The starting design is a 63-residue minibinder of three helices, modelled against a DUF3806 domain-containing protein from Sporichthya.

Target sequence: MRAFTRGLFRQAPSEADTADAMRALAEVFMRGAEGFAWDGADVARLDEVCDQYLIPGQRTMSTRQALSARMGAYVGELLVRNAGGRWVYDEACRSAAVELPSGHRVFPAERVAQRIAVGHHYSVAEFYRATLAGDLLSYPHRQAG

Starting binder sequence: MFSKAEKTKLFHYFGAMAIFIKYQRAARGEEVSDDELVEALKESLDPEELEEFEEFLDSLEEE

This is the structural model for those sequences.
Amino acid sequence: MRAFTRGLFRQAPSEADTADAMRALAEVFMRGAEGFAWDGADVARLDEVCDQYLIPGQRTMSTRQALSARMGAYVGELLVRNAGGRWVYDEACRSAAVELPSGHRVFPAERVAQRIAVGHHYSVAEFYRATLAGDLLSYPHRQAG
Amino acid sequence: MFSKAEKTKLFHYFGAMAIFIKYQRAARGEEVSDDELVEALKESLDPEELEEFEEFLDSLEEE
């Protein structure tokens, strides 16, 4: 227990380790949610997953955070594959981000968390489509943290 | 039970989830202790992942 948490803050993971971890989380999401592929054709269903996965009375903080991490990893991997992005470890946020060819960084897991906490104004599908199109001014890019 | 390469992959996998939990809680004004963070991560895992995580934690205590 102490060894695990002590190690988390010793040094930043490499870019390769970050990408490997994010792909693994994305694959866990895909195993738990049928019908998703890597082409981005099914992103509209991500908002439905947010609604269906978090049934009232069963929404723990940890359950929402796990979905956010896994679905966020899936969306980020789509951006890597389809928008020319790459996984990076953002040292200021101490979290994984996708850096786009423009140099702008997005945080898909935070977007999923906003979708769950706030609702349809933070559509995951719209985030993906806007990011793919290069229109990032319509949505928050990251939370303070 | 885990190779060095496997420990590294599991560390980054579970570590990414733990870090996200911590920063999400901090954004809500919630400070979590290291023990609380590990328990929150365990609560988020299905039974198969939880068993793997606990085995992984045990493997780290060997050092």
């Amino acid at each position: 227990m102490r060894a695990f948490t002590r190690g988390l803050f010793r040094q930043a993971p490499s870019e390769a380790d970050t990408a490997d971890a994010m792909r693994a989380l994305a694959e866990v999401f895909m195993r738990g949610a049928e019908g998703f592929a890597w082409d981005g054709a099914d992103v509209a269903r991500l908002d439905e997953v947010c609604d269906q996965y978090l049934i009232p009375g069963q929404r723990t903080m940890s359950t929402r955070q796990a979905l956010s991490a896994r679905m966020g990893a899936y969306v980020g991997e789509l951006l890597v594959r389809n928008a020319g992005g790459r996984w990076v470890y953002d040292e200021a946020c101490r979290s994984a981000a996708v850096e786009l060819p423009s140099g702008h960084r997005v945080f898909p897991a935070e977007r999923v968390a906003q979708r769950i906490a706030v609702g349809h104004h933070y559509s995951v599908a719209e985030f993906y489509r806007a990011t793919l199109a290069g229109d990032l001014l319509s949505y928050p890019h990251r939370q303070a943290g | 039970m885990f190779s060095k390469a496997e420990k590294t992959k599991l560390f980054h996998y579970f570590g990414a989830m733990a870090i996200f939990i911590k920063y999400q809680r901090a954004a809500r004004g919630e400070e979590v202790s290291d023990d609380e963070l590990v328990e929150a991560l365990k609560e988020s895992l299905d039974p198969e992942e939880l068993e793997e995580f606990e085995e992984f934690l045990d493997s780290l205590e060997e050092e």

Helix 1 supplies much of the interface, with Y13, M17 and F20 lying against the target's helices. Helix 2 meets target S62, while hydrophobic residues from all three helices gather around F4 in the target's N-terminal loop. All structures and binding effects described here are model predictions, and experiments might show something different. Each variant is made from the best design so far, called the template, and is compared with it.

## Variant 1: position 27

The change is A to R at position 27, in helix 1, where alanine has no steady contact with the target. Against the template, this variant wins on predicted affinity and is carried forward. R27 forms a salt bridge with target E110 and lies against target R142. The new charge pair probably outweighs any repulsion between the arginines.

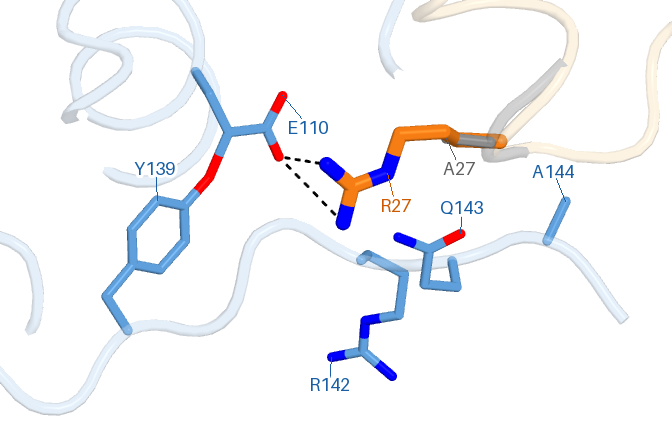
A to R at position 27, with the old side chain in gray, the new one in orange, and target residues, including E110 and R142, in blue. Only one of the repeated predictions is pictured each time, with dashes for its possible hydrogen bonds; the discussion ignores those that don't recur across predictions.

## Variant 2: position 17

Binder M17, in helix 1, touches target L25 and A66. If M is changed to L at position 17, the binder is expected to bind better, so leucine enters the template. It touches the same residues, and the contacts alone do not explain the gain. Being less flexible, leucine may lose less freedom on settling into this hydrophobic site.

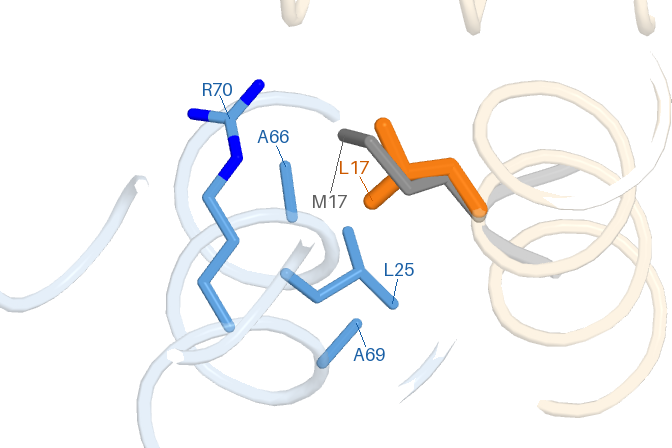
M to L at position 17, with target L25, A66, A69 and R70.

## Variant 3: position 24

Changing Q to F at position 24 replaces a helix 1 residue that rests against target Q65 and hydrogen bonds to E110. Modelled with the target, the variant appears to be a far weaker binder, and glutamine stays. No reliable pose emerges, so the new contacts are unknown. A plausible cause is that a bulky ring, unable to donate the hydrogen bond, suits this polar patch poorly.

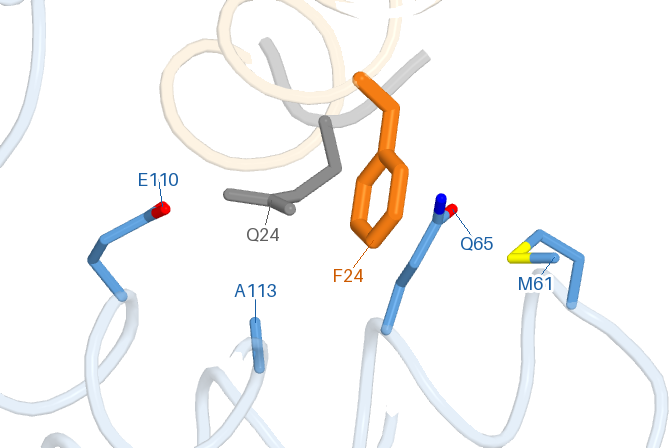
Q to F at position 24, laid onto the template's pose, with target M61, Q65, E110 and A113.

## Variant 4: position 56

The change of F to Y at position 56 adds a hydroxyl to a helix 3 ring that contacts target F4. It is predicted to be about neutral for binding and is not adopted. Y56 keeps the contact, and elsewhere binder I21 meets target Q65. The aromatic ring common to both residues is probably what serves here.

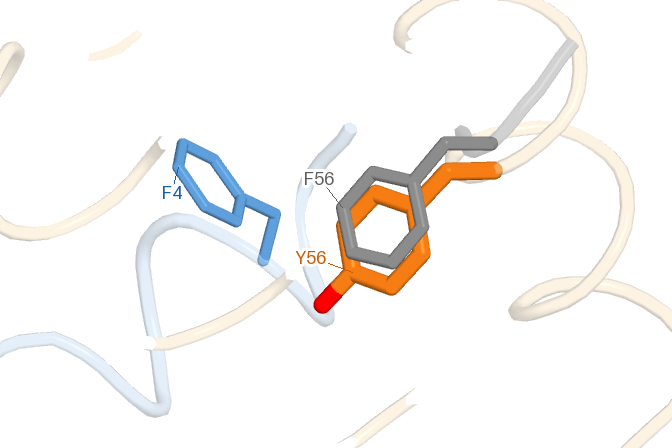
F to Y at position 56, beside target F4.

## Variant 5: position 40

This variant changes A to D at position 40, in helix 2, where the backbone hydrogen bonds to target S62. The computed verdict is an impaired binder, and alanine is retained. The backbone bond survives, but binder R25 loses its hydrogen bonds to target S62 and Q65. The new carboxylate may draw that arginine away from its partners.

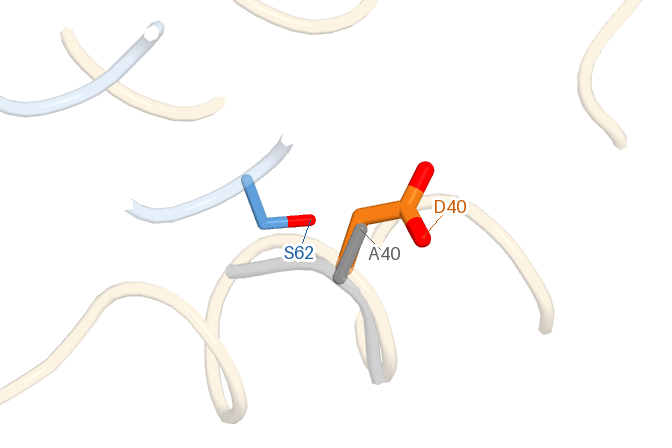
A to D at position 40, beside target S62.

## Variant 6: position 13

Binder Y13, in helix 1, lies across target A24, L25 and V28. With Y to F at position 13, the modelled complex seems far more loosely bound, and the template stands. F13 touches the same residues. Elsewhere, binder E43 loses packing against target T60 and S62, while binder I21 gains contact with target Q65 and binder S44 a backbone hydrogen bond to target R70. The hydroxyl appears important, although these contacts do not clearly show why.

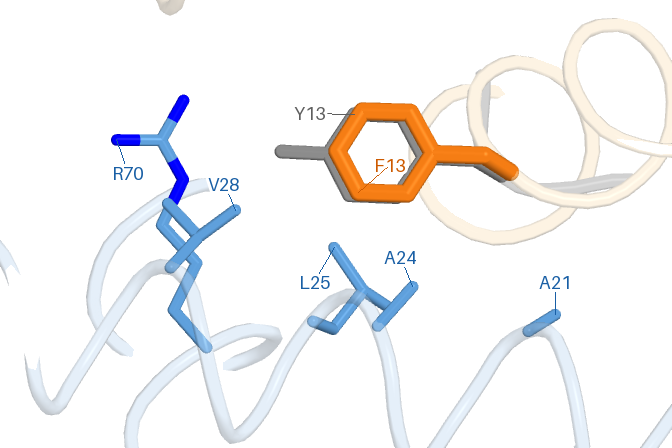
Y to F at position 13, with target A21, A24, L25, V28 and R70.

## Variant 7: position 44

The change is S to A at position 44, a helix 2 site adjoining target S62. In predicted affinity the variant beats the template, and so replaces it. A44 still touches S62, while binder I21 and D35 gain contacts with target Q65 and M1, respectively. Alanine favors helices more than serine does and may steady this segment without adding bulk.

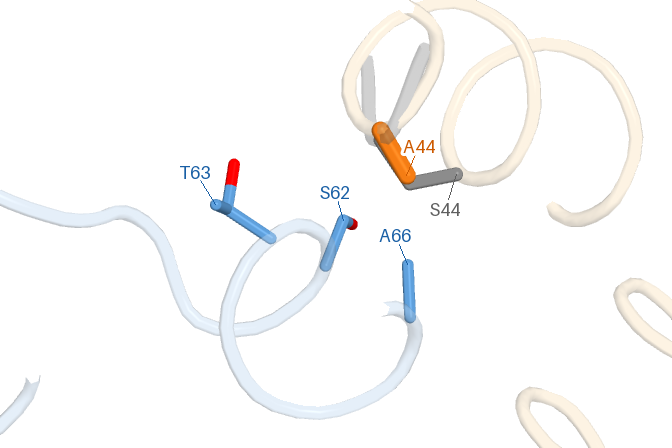
S to A at position 44, with target S62, T63 and A66.

## Variant 8: position 17

The template's L17 sits against target L25 and A66. If L is changed to R at position 17, binding is predicted to be far worse, so leucine remains. R17 hydrogen bonds to target S62 and Q65 and still touches A66, but leaves L25. The pose shifts: binder F11 trades target F4 and G7 for P13 and Y89, and binder H12 loses its hydrogen bond to target D17. The new polar bonds apparently cannot repay the cost of putting a charge at a hydrophobic site.

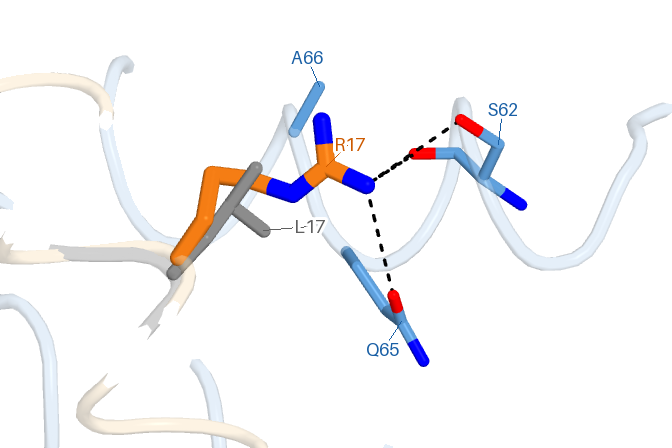
L to R at position 17, with the template laid onto the new pose beside target S62, Q65 and A66.

## Variant 9: position 43

Changing E to R at position 43 reverses the charge of a helix 2 residue that touches target T60 and hydrogen bonds to S62. In the modelled complex this variant looks much the weaker binder, and it is set aside. R43 only grazes S62, and binder R28 and D35 lose contact with target M61 and M1, respectively. Glutamate probably provides a hydrogen bond acceptor that arginine cannot replace.

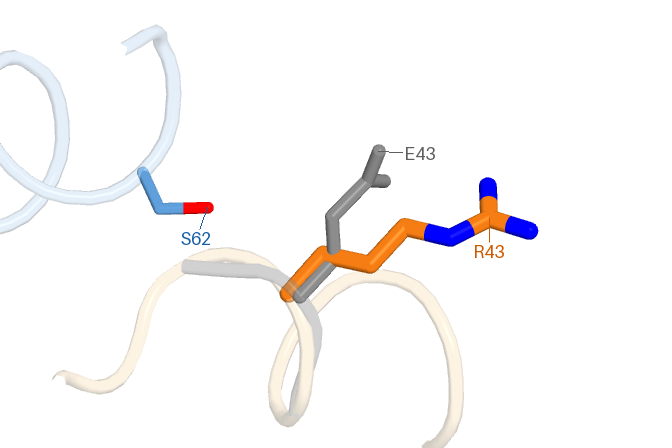
E to R at position 43, with the template laid onto the new pose beside target S62.

## Variant 10: position 16

The change of A to M at position 16 lengthens a helix 1 side chain that scarcely reaches target A21, M22 and L25. It is predicted to stabilize binding and joins the template. M16 contacts target F9, P13, T18, M22 and Y89. Binder F11 and H12 also gain contact with target F9, although binder K22 loses it, F11 leaves target G7, and H12 loses its hydrogen bond to target D17. Methionine likely fills a largely hydrophobic space that alanine leaves empty.

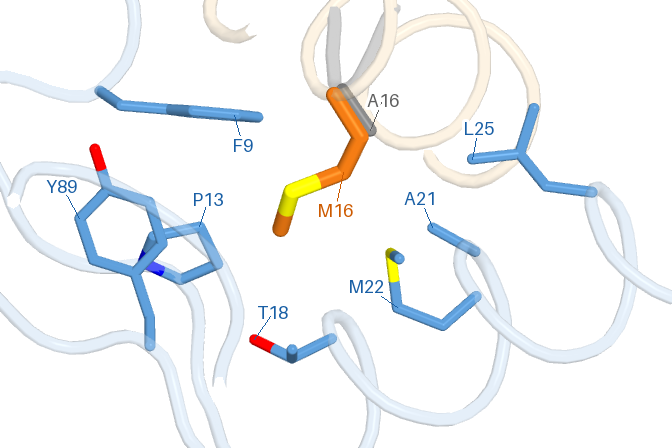
A to M at position 16, among target residues including F9, P13, T18, M22 and Y89.

## Variant 11: position 16

This variant changes M to F at position 16, where methionine reaches target F9, P13, T18, M22 and Y89. The prediction is a roughly equivalent binder, so methionine stays. F16 keeps those contacts and adds target A21 and A96. Once a large hydrophobic residue occupies the space, further contact seems to add little.

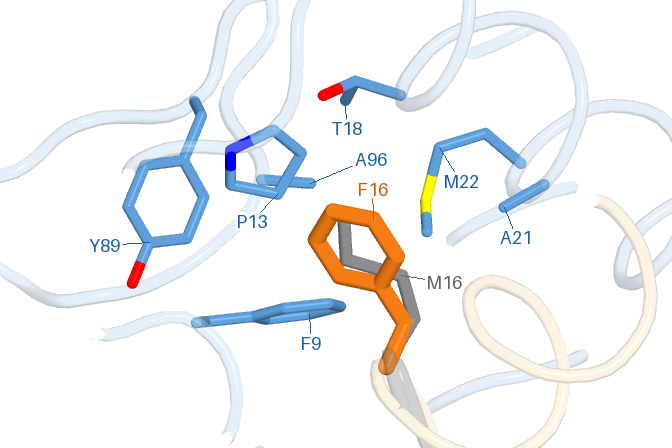
M to F at position 16, among target residues including F9, A21, M22, Y89 and A96.

## Variant 12: position 56

Binder F56 still rests against target F4 in a template that now includes A44 and M16. With F to Y at position 56, the computed complex seems about as tightly bound, and phenylalanine is kept. Tyrosine again preserves the contact, suggesting that the hydroxyl matters little in either background.

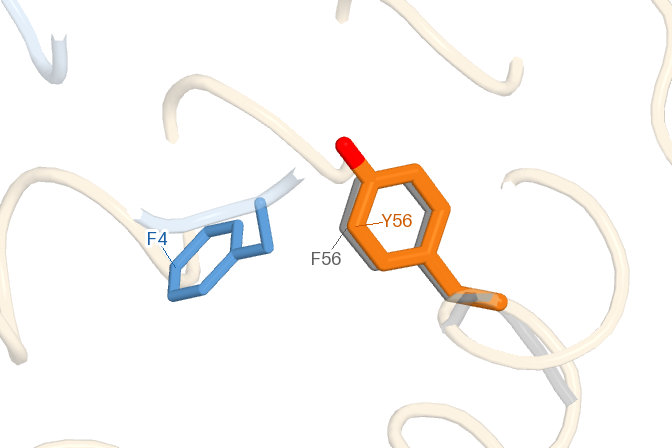
F to Y at position 56 in the updated template, beside target F4.

## Variant 13: position 19

The change is I to W at position 19, where helix 1 meets target L8 and F9. Against the template, the variant loses on predicted affinity and is dropped. W19 touches target F9 and R94 but not L8. Binder F11, H12 and M16 all lose contact with F9, although binder K22 regains it and F11 regains target G7. The large indole may displace the target loop from its seat.

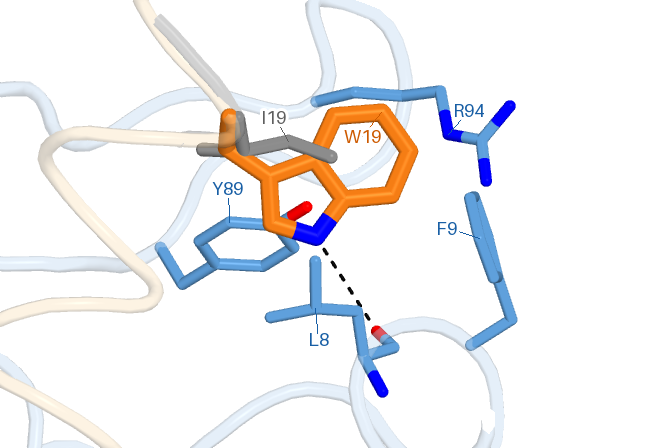
I to W at position 19, with target L8, F9, Y89 and R94.

## Variant 14: position 38

Binder V38, in helix 2, contacts target R2. If V is changed to P at position 38, the binder is expected to bind far worse, and valine remains. The variant cannot be placed on the target with confidence. Proline lacks the amide hydrogen needed for helical hydrogen bonding, so it probably distorts helix 2.

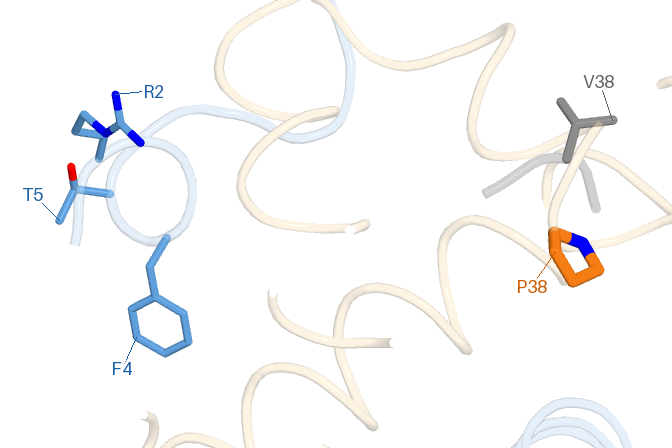
V to P at position 38, with target R2, F4 and T5.

## Variant 15: position 60

Changing L to F at position 60 enlarges a helix 3 residue that touches target F4. Modelled in complex, the variant seems little different as a binder and is not carried forward. F60 reaches target A3 as well as F4, but binder L41 loses its contact with F4. The gain and loss may cancel.

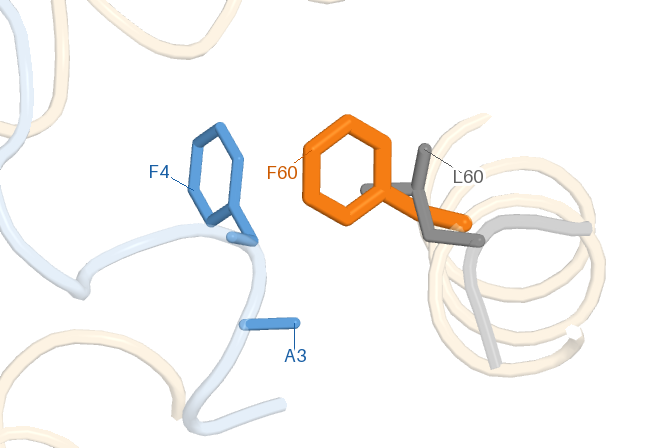
L to F at position 60, with target A3 and F4.

## Variant 16: position 28

The change of R to N at position 28 shortens a helix 1 side chain lying against target M61 and removes its charge. It is computed to be about neutral for binding, and the template is unchanged. N28 leaves M61 and only brushes target Q65, which suggests that the arginine's contact contributes little.

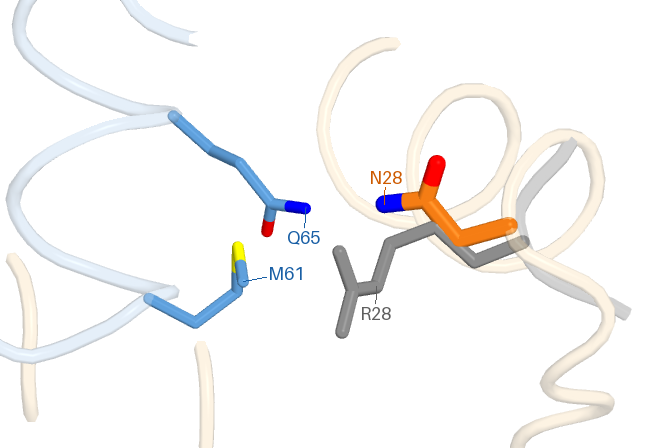
R to N at position 28, with target M61 and Q65.

## The resulting design and the target's preferences

The best design overall combines A to M at position 16, M to L at position 17, A to R at position 27 and S to A at position 44. It is predicted to bind far better than the starting design, with a confidently modelled interface.

Final binder sequence: MFSKAEKTKLFHYFGMLAIFIKYQRARRGEEVSDDELVEALKEALDPEELEEFEEFLDSLEEE

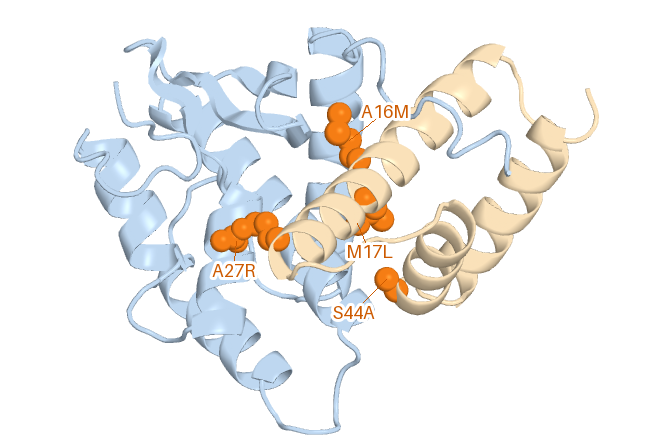
The final complex, with the target in pale blue, the binder in pale orange, and side chains that differ from the start as orange spheres.

The predictions favor a hydrophobic face on binder helix 1, with each side chain sized to its site. Position 16 suits methionine or phenylalanine, reaching toward target F9, M22 and Y89. Position 17 prefers leucine to methionine, position 19 isoleucine to tryptophan, and position 13 tyrosine to phenylalanine. Target F4 is surrounded by binder F11, F14, A18, L41, F53, F56, L57 and L60. Of these, only positions 56 and 60 are varied, and they accept tyrosine and phenylalanine, respectively, without predicted gain.

Around this face, the predictions favor matched polar partners: binder Q24 and R27 for target E110, and binder R25 and E43 for target S62, with alanine nearby at positions 40 and 44. Position 28 appears more permissive. They disfavor arginine at 17 or 43, phenylalanine at 24, aspartate at 40 and proline at 38, changes that probably disturb the hydrophobic fit, the hydrogen bonds or the helix that supports them.